A lysine on one helix of the target, a response regulator receiver protein, stands out at this site: three acidic side chains of the starting nanobody form salt bridges with it. Every structure and outcome here is computed, and binding was never measured.

Target sequence: MLGDDMREVVNILIVEDDEVDVESLKRLFDKKGIKNPVYRAANGVEALEIMRGENNRSKVPKPYVVLLDINMPLMNGIEMLKEMRNDEQLKDSIVFILTTSPRDEDKSISYQLNVAGYFLKQDIKELVNLLSLYWQLNEFPEG

Starting nanobody: QVQLQESGGGLVQPGGSLRLSCAASGTTIADHDLGWYRQAPGKERELVASIFDEGDKDYAESVEGRFTISRDNVKNTLYLQMNSLKPEDTAMYYCRDYEIFSWGQGTQVTVSS

Predicted complex (target, then binder):
Amino acid sequence: MLGDDMREVVNILIVEDDEVDVESLKRLFDKKGIKNPVYRAANGVEALEIMRGENNRSKVPKPYVVLLDINMPLMNGIEMLKEMRNDEQLKDSIVFILTTSPRDEDKSISYQLNVAGYFLKQDIKELVNLLSLYWQLNEFPEG
Amino acid sequence: QVQLQESGGGLVQPGGSLRLSCAASGTTIADHDLGWYRQAPGKERELVASIFDEGDKDYAESVEGRFTISRDNVKNTLYLQMNSLKPEDTAMYYCRDYEIFSWGQGTQVTVSS
């Protein structure tokens, strides 16, 4: 029974077009003890719909962090990030960038758009370790 | 550099058997979650079989009872034994280590018409 004392759970929105990369992330989360609810969008258009609760989609509950792949069809990660920062209800969202190839321009633009971090997919274990330590602190009061 | 190299594909008659291999280099696969995927022309890549770090195995419904996933930690190699092959098993087959965010070239399996 969690009544009025229930702490907010931080949700994770993965924006990634490769379903197998999503599966890899979920498995790493599980191995590191990250039990936070995970939501998935395959591109920037779908991601914005889920964040806004549009087109019969369930809205991602706040608070949430976004793990955002830059290279996606339809609306890429930079385009999506620009949309988020111009949206009064989304502009303060915490975003970590994931990419397979670094480009200096993309990194610079991402930080100008106030991302929390910029990671290569090959270094994803470092991000997951960071989240694991952070979530351990958040999970302590629950149990 | 971590690499996964698929091999063992080929042309086989319906009802026949093939054994696919996936040799890993630059990493040890012994405690990793691993899988085999396949992709037929014009279709999405689909999961065929998984083997987890604790040894449990899972299979797509379409191949259960016919395919067996296994690994040899000494040879650092993942295997897929495919028996009772059907024309619908025709596809490019890829191995995946879930701690590696890349794909190899794959190995083609063609079940003759």

Numbering runs sequentially along each chain and follows no antibody scheme. That lysine is target Lys31, and the site also takes in target Val20, Asp21, Ser24, Arg27 and Lys125. All substitutions are in the binder, and each variant is built on and compared with the current lead, the best design so far.

## Position 99

Q: What does aspartate in place of Glu99, in CDR3, do?

A: It gives a predicted gain and becomes the current lead. The shorter acid keeps both salt bridges, to target Lys31 and Lys125, but stops packing against Lys125. These contacts do not explain the improvement.

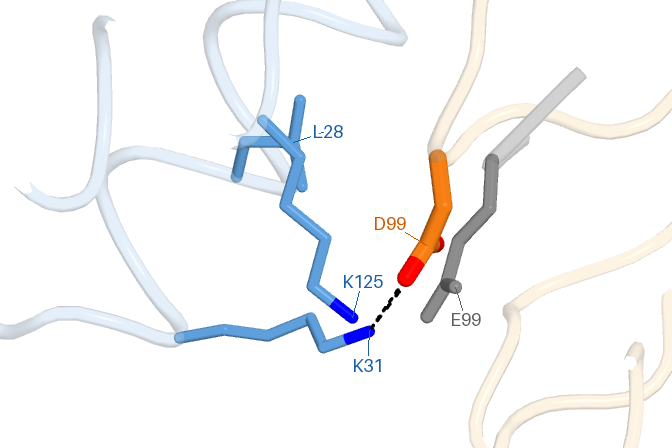
Aspartate (orange, new) in place of Glu99 (gray, old), with target Leu28, Lys31 and Lys125 (blue). These views use one predicted model apiece and draw its polar contacts as dashes; some don't hold up in repeat predictions, and the text doesn't count them.

## Position 101

Q: How does isoleucine in place of Phe101, in CDR3, fare?

A: The predicted loss is large. Phenylalanine nestles among target Asp21, Ser24, Leu25, Lys121 and Ile124, whereas the variant cannot be placed reliably. A smaller, branched side chain probably fills that space poorly.

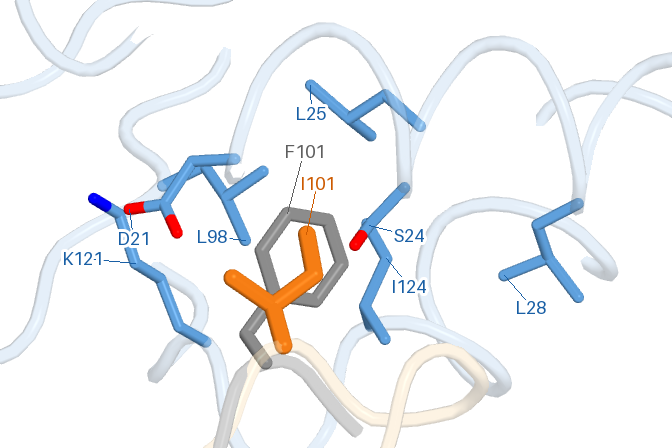
Isoleucine in place of Phe101, with target Ser24, Leu25, Lys121 and Ile124.

## Position 99 again

Q: What follows from leucine in place of Asp99?

A: A large predicted loss follows, with no dependable docking. Leucine cannot form aspartate's salt bridges to target Lys31 and Lys125, which suggests that negative charge matters here.

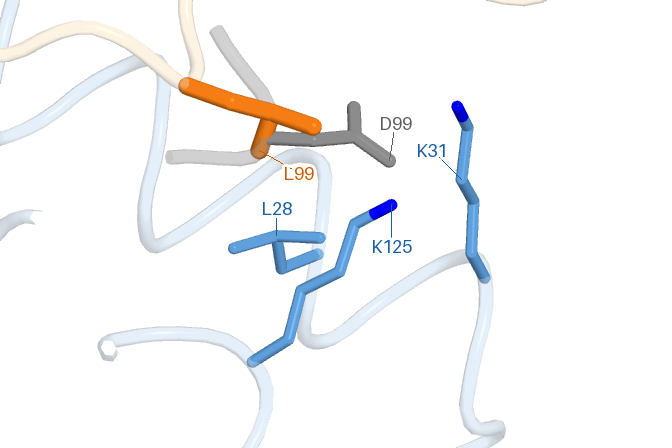
Leucine in place of Asp99, with target Leu28, Lys31 and Lys125.

## Position 32

Q: What about glutamate in place of His32, in CDR1?

A: It brings a large predicted loss. Histidine only grazes target Lys31 and Lys125. Glutamate forms a salt bridge to Lys125, but binder Arg96 stops packing against target Val20, so the new pairing may pull the binder out of position.

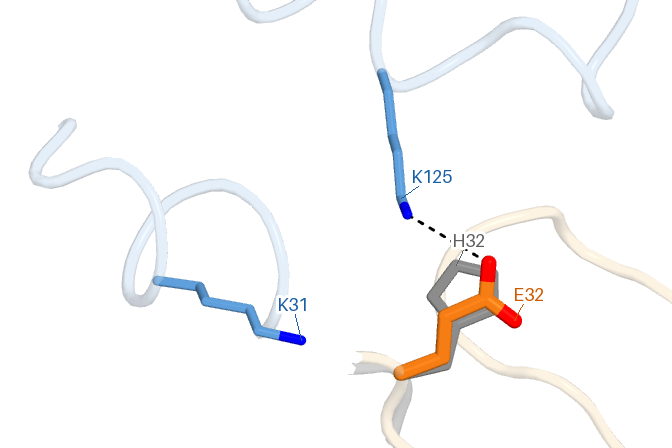
Glutamate in place of His32, with target Lys31 and Lys125.

## Positions 31 and 98

Q: What happens with leucine in place of Asp31 (CDR1) and valine in place of Tyr98 (CDR3)?

A: The result is a large predicted loss, with no trustworthy complex. In the current lead, Asp31 makes a backbone hydrogen bond to target Lys31, and Tyr98 lies across target Val20, Glu23, Ser24 and Arg27. Valine probably cannot span that stretch, though either substitution could be responsible.

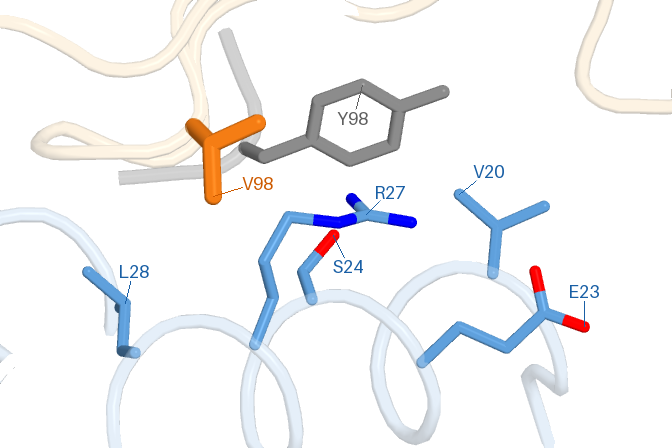
Valine in place of Tyr98, with target Val20, Glu23, Ser24 and Arg27.

## Positions 53 and 96

Q: How do asparagine in place of Asp53 (CDR2) and phenylalanine in place of Arg96 (CDR3) fare?

A: Together they cause a large predicted loss. Arginine pairs with target Asp21, packs against Val20, and hydrogen-bonds to Ser24 and the Val20 backbone; phenylalanine merely rests against Ser24. Position 53 trades its salt bridge with target Lys31 for packing, while target Arg27 loses its bridge to binder Asp33 and gains a hydrogen bond with binder Ser50. The missing charge pairs plausibly share the blame.

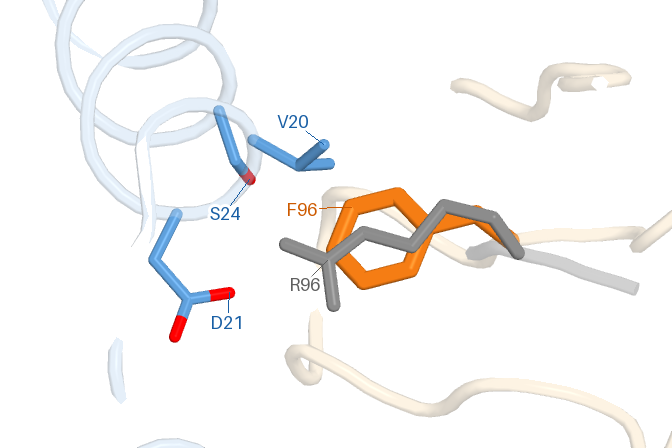
Phenylalanine in place of Arg96, with target Val20, Asp21 and Ser24.

## Position 96

Q: What does proline in place of Arg96 do?

A: This is a large predicted loss, and the binder's placement becomes uncertain. Proline cannot reproduce arginine's bonds to target Val20, Asp21 and Ser24, and it may also distort the backbone.

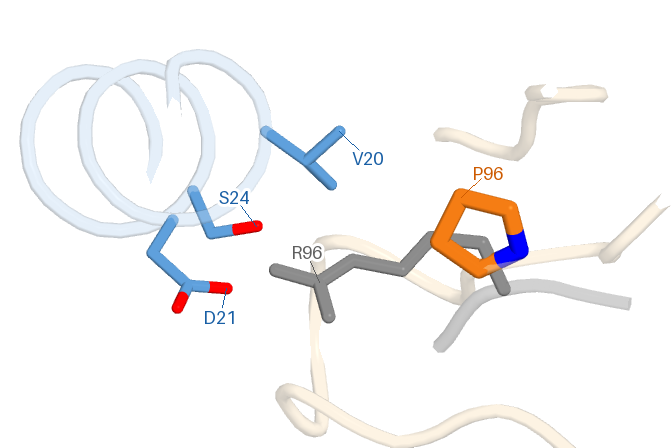
Proline in place of Arg96, with target Val20, Asp21 and Ser24.

## Positions 96 and 98

Q: What comes of glycine in place of Arg96 and serine in place of Tyr98?

A: The pair produces a large predicted loss and no reliable binding arrangement. Two such small residues probably leave the target helix uncovered from Val20 to Arg27, though their effects cannot be separated.

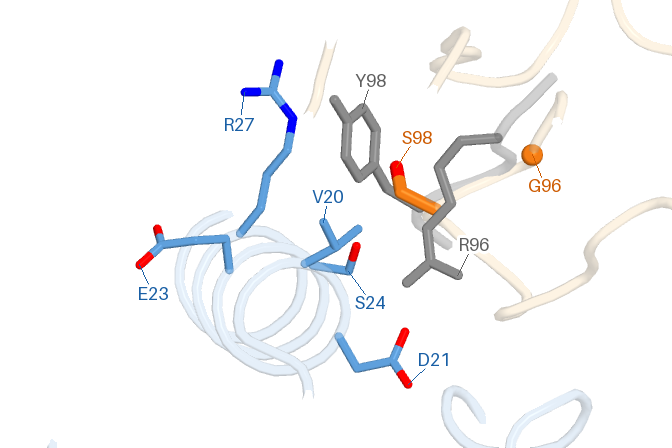
Glycine in place of Arg96 and serine in place of Tyr98, with target Val20, Asp21, Ser24 and Arg27.

## Position 101 again

Q: How does tyrosine in place of Phe101 compare?

A: It shows a large predicted loss, with no settled docking. Tyrosine adds only a hydroxyl, so the space by target Leu25 and Ile124 may be too tight or too nonpolar for it.

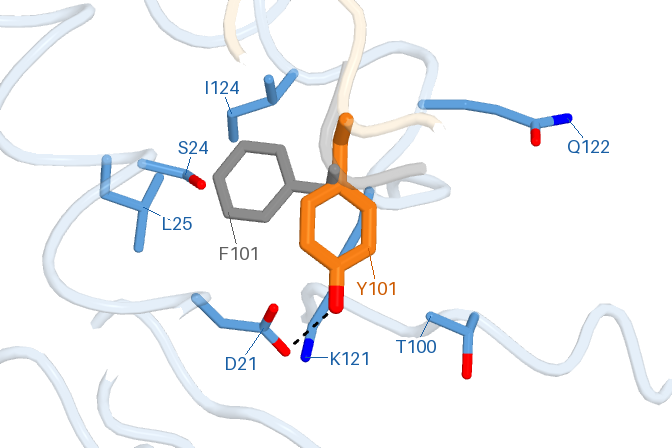
Tyrosine in place of Phe101, with target Asp21, Leu25, Lys121 and Ile124.

## Positions 55 and 100

Q: What about serine in place of Gly55 (CDR2) and threonine in place of Ile100 (CDR3)?

A: A predicted gain carries both into the current lead. Before and after, position 55 has no lasting target contact and position 100 only brushes target Gln122. Neighboring binder Phe101 picks up packing against target Leu28, which may help, but neither substitution can be credited alone.

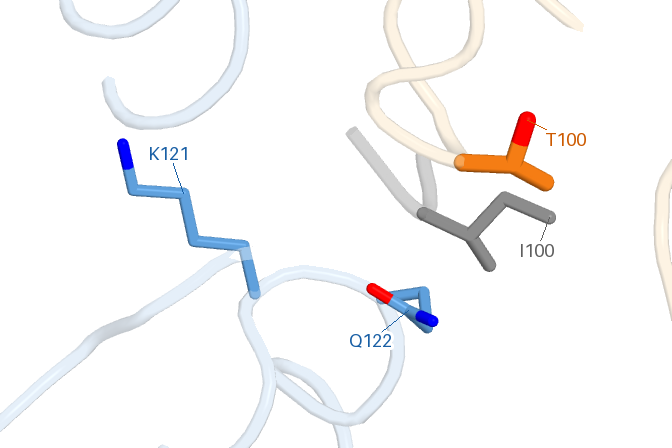
Threonine in place of Ile100, with target Lys121 and Gln122.

## Positions 96 and 98 again

Q: What results from proline in place of Arg96 with tryptophan in place of Tyr98?

A: The variant suffers a large predicted loss. The original pair grips the target helix around Val20 and Ser24; the new pair yields no credible complex. Proline already has this effect alone, so tryptophan's contribution is unknown.

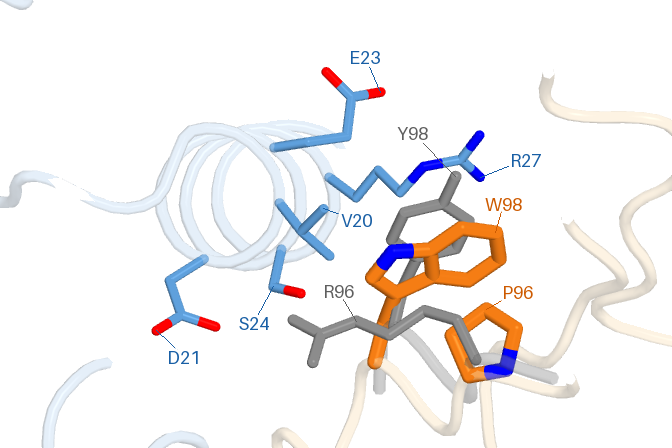
Proline in place of Arg96 and tryptophan in place of Tyr98, with target Val20, Asp21, Ser24 and Arg27.

## Positions 33 and 101

Q: How do glutamine in place of Asp33 (CDR1) and histidine in place of Phe101 fare?

A: They give a large predicted loss and leave the docking unresolved. Neutral glutamine cannot keep the salt bridges to target Arg27 and Lys31, and histidine is a more polar partner for target Leu25, Leu28 and Ile124. Either could account for the result.

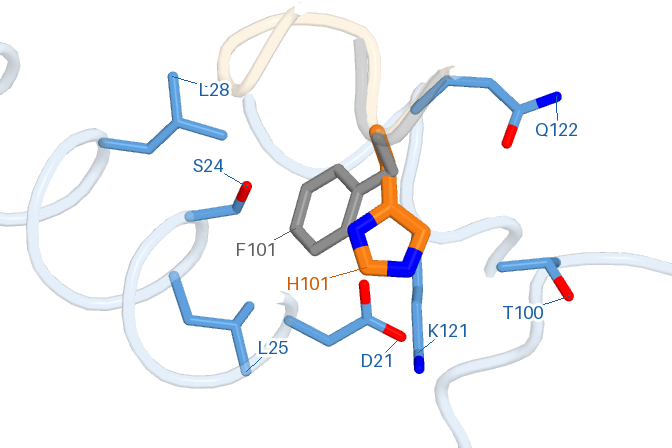
Histidine in place of Phe101, overlaid on the earlier design's pose, with target Ser24, Leu25, Leu28 and Lys121.

## Position 34

Q: What does alanine in place of Leu34, in CDR1, do?

A: It leads to a large predicted loss. Neither side chain steadily touches the target, yet binder Asp31 and Arg96 each lose a hydrogen bond, and binder Asp33 stops packing against target Arg27, although binder Asp99 picks up a salt bridge to target Lys125. Leucine probably supports the binding loops from within.

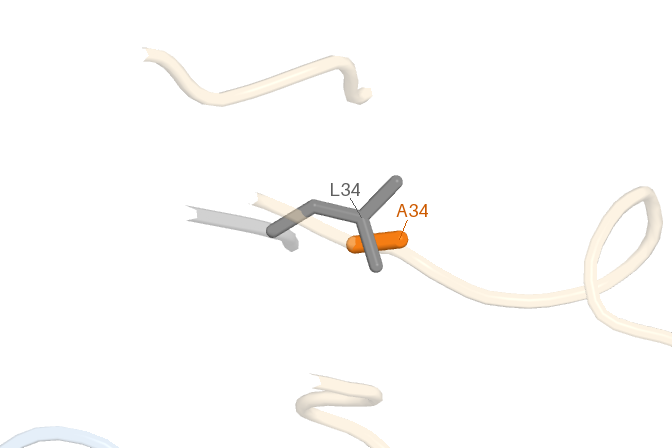
Alanine in place of Leu34, with no target residue near enough to show.

## Position 96 again

Q: What is the effect of tyrosine in place of Arg96?

A: The predicted loss is large. Tyrosine packs against target Val20 and hydrogen-bonds to Asp21 and Ser24, but the salt bridge and the bond to the Val20 backbone disappear, as does binder Asp31's bond to target Lys31. Neutral hydrogen bonds seem a poor replacement for arginine's charged network.

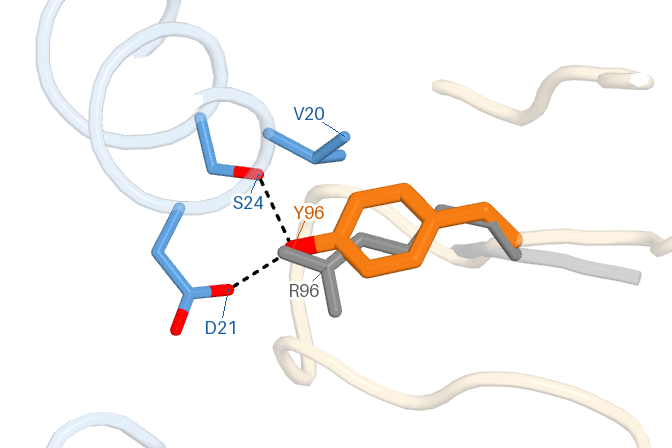
Tyrosine in place of Arg96, with target Val20, Asp21 and Ser24.

## Positions 52 and 57

Q: What happens in CDR2 with aspartate in place of Phe52 and isoleucine in place of Lys57?

A: There is a predicted gain, and both join the current lead. Phenylalanine leans on target Arg27, which aspartate scarcely reaches, and position 57 makes no consistent contact either way. Binder Asp53 gains packing against target Lys31. A more negative loop may suit this basic patch, but neither substitution is tested alone.

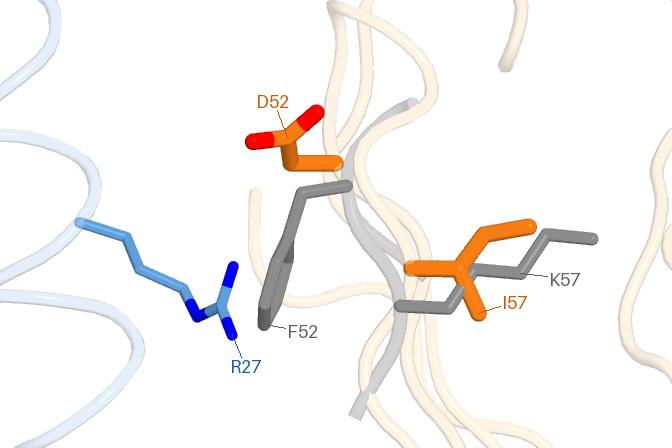
Aspartate in place of Phe52 and isoleucine in place of Lys57, with target Arg27.

## Position 53

Q: How does phenylalanine in place of Asp53 compare?

A: The prediction is essentially unchanged, so the current lead keeps aspartate. Both side chains rest against target Lys31, suggesting that charge here is dispensable in this design.

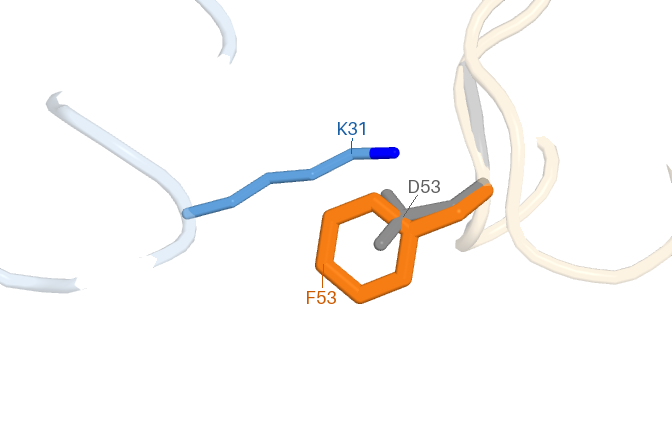
Phenylalanine in place of Asp53, with target Lys31.

## What this target wants

The best design carries Asp52, Ser55, Ile57, Asp99 and Thr100, for a large predicted gain over the start and a confidently modelled interface.

Final nanobody: QVQLQESGGGLVQPGGSLRLSCAASGTTIADHDLGWYRQAPGKERELVASIDDESDIDYAESVEGRFTISRDNVKNTLYLQMNSLKPEDTAMYYCRDYDTFSWGQGTQVTVSS

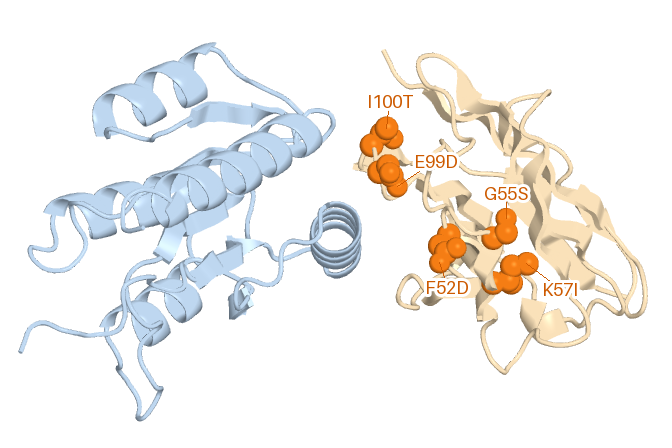
The final complex, with the target pale blue, the binder pale orange and side chains that differ from the start as orange spheres.

The predictions favor a CDR3 with arginine at 96 to pair with target Asp21, tyrosine at 98 to lie along the helix, and phenylalanine at 101 against target Leu25, Leu28 and Ile124. They also favor acids facing the basic patch: binder Asp99 for target Lys31 and Lys125, and binder Asp33 for target Arg27 and Lys31. The case for Tyr98 and Asp33 is less direct, since neither is changed alone. From the binder's framework, Tyr37 and Trp103 cover target Val20, and Arg45 pairs with target Asp18.

CDR2 and position 100 appear to leave room for change. The predictions argue against removing the charge at 96 or 99, putting even close relatives of phenylalanine at 101, adding glutamate at 32, or shrinking binder Leu34.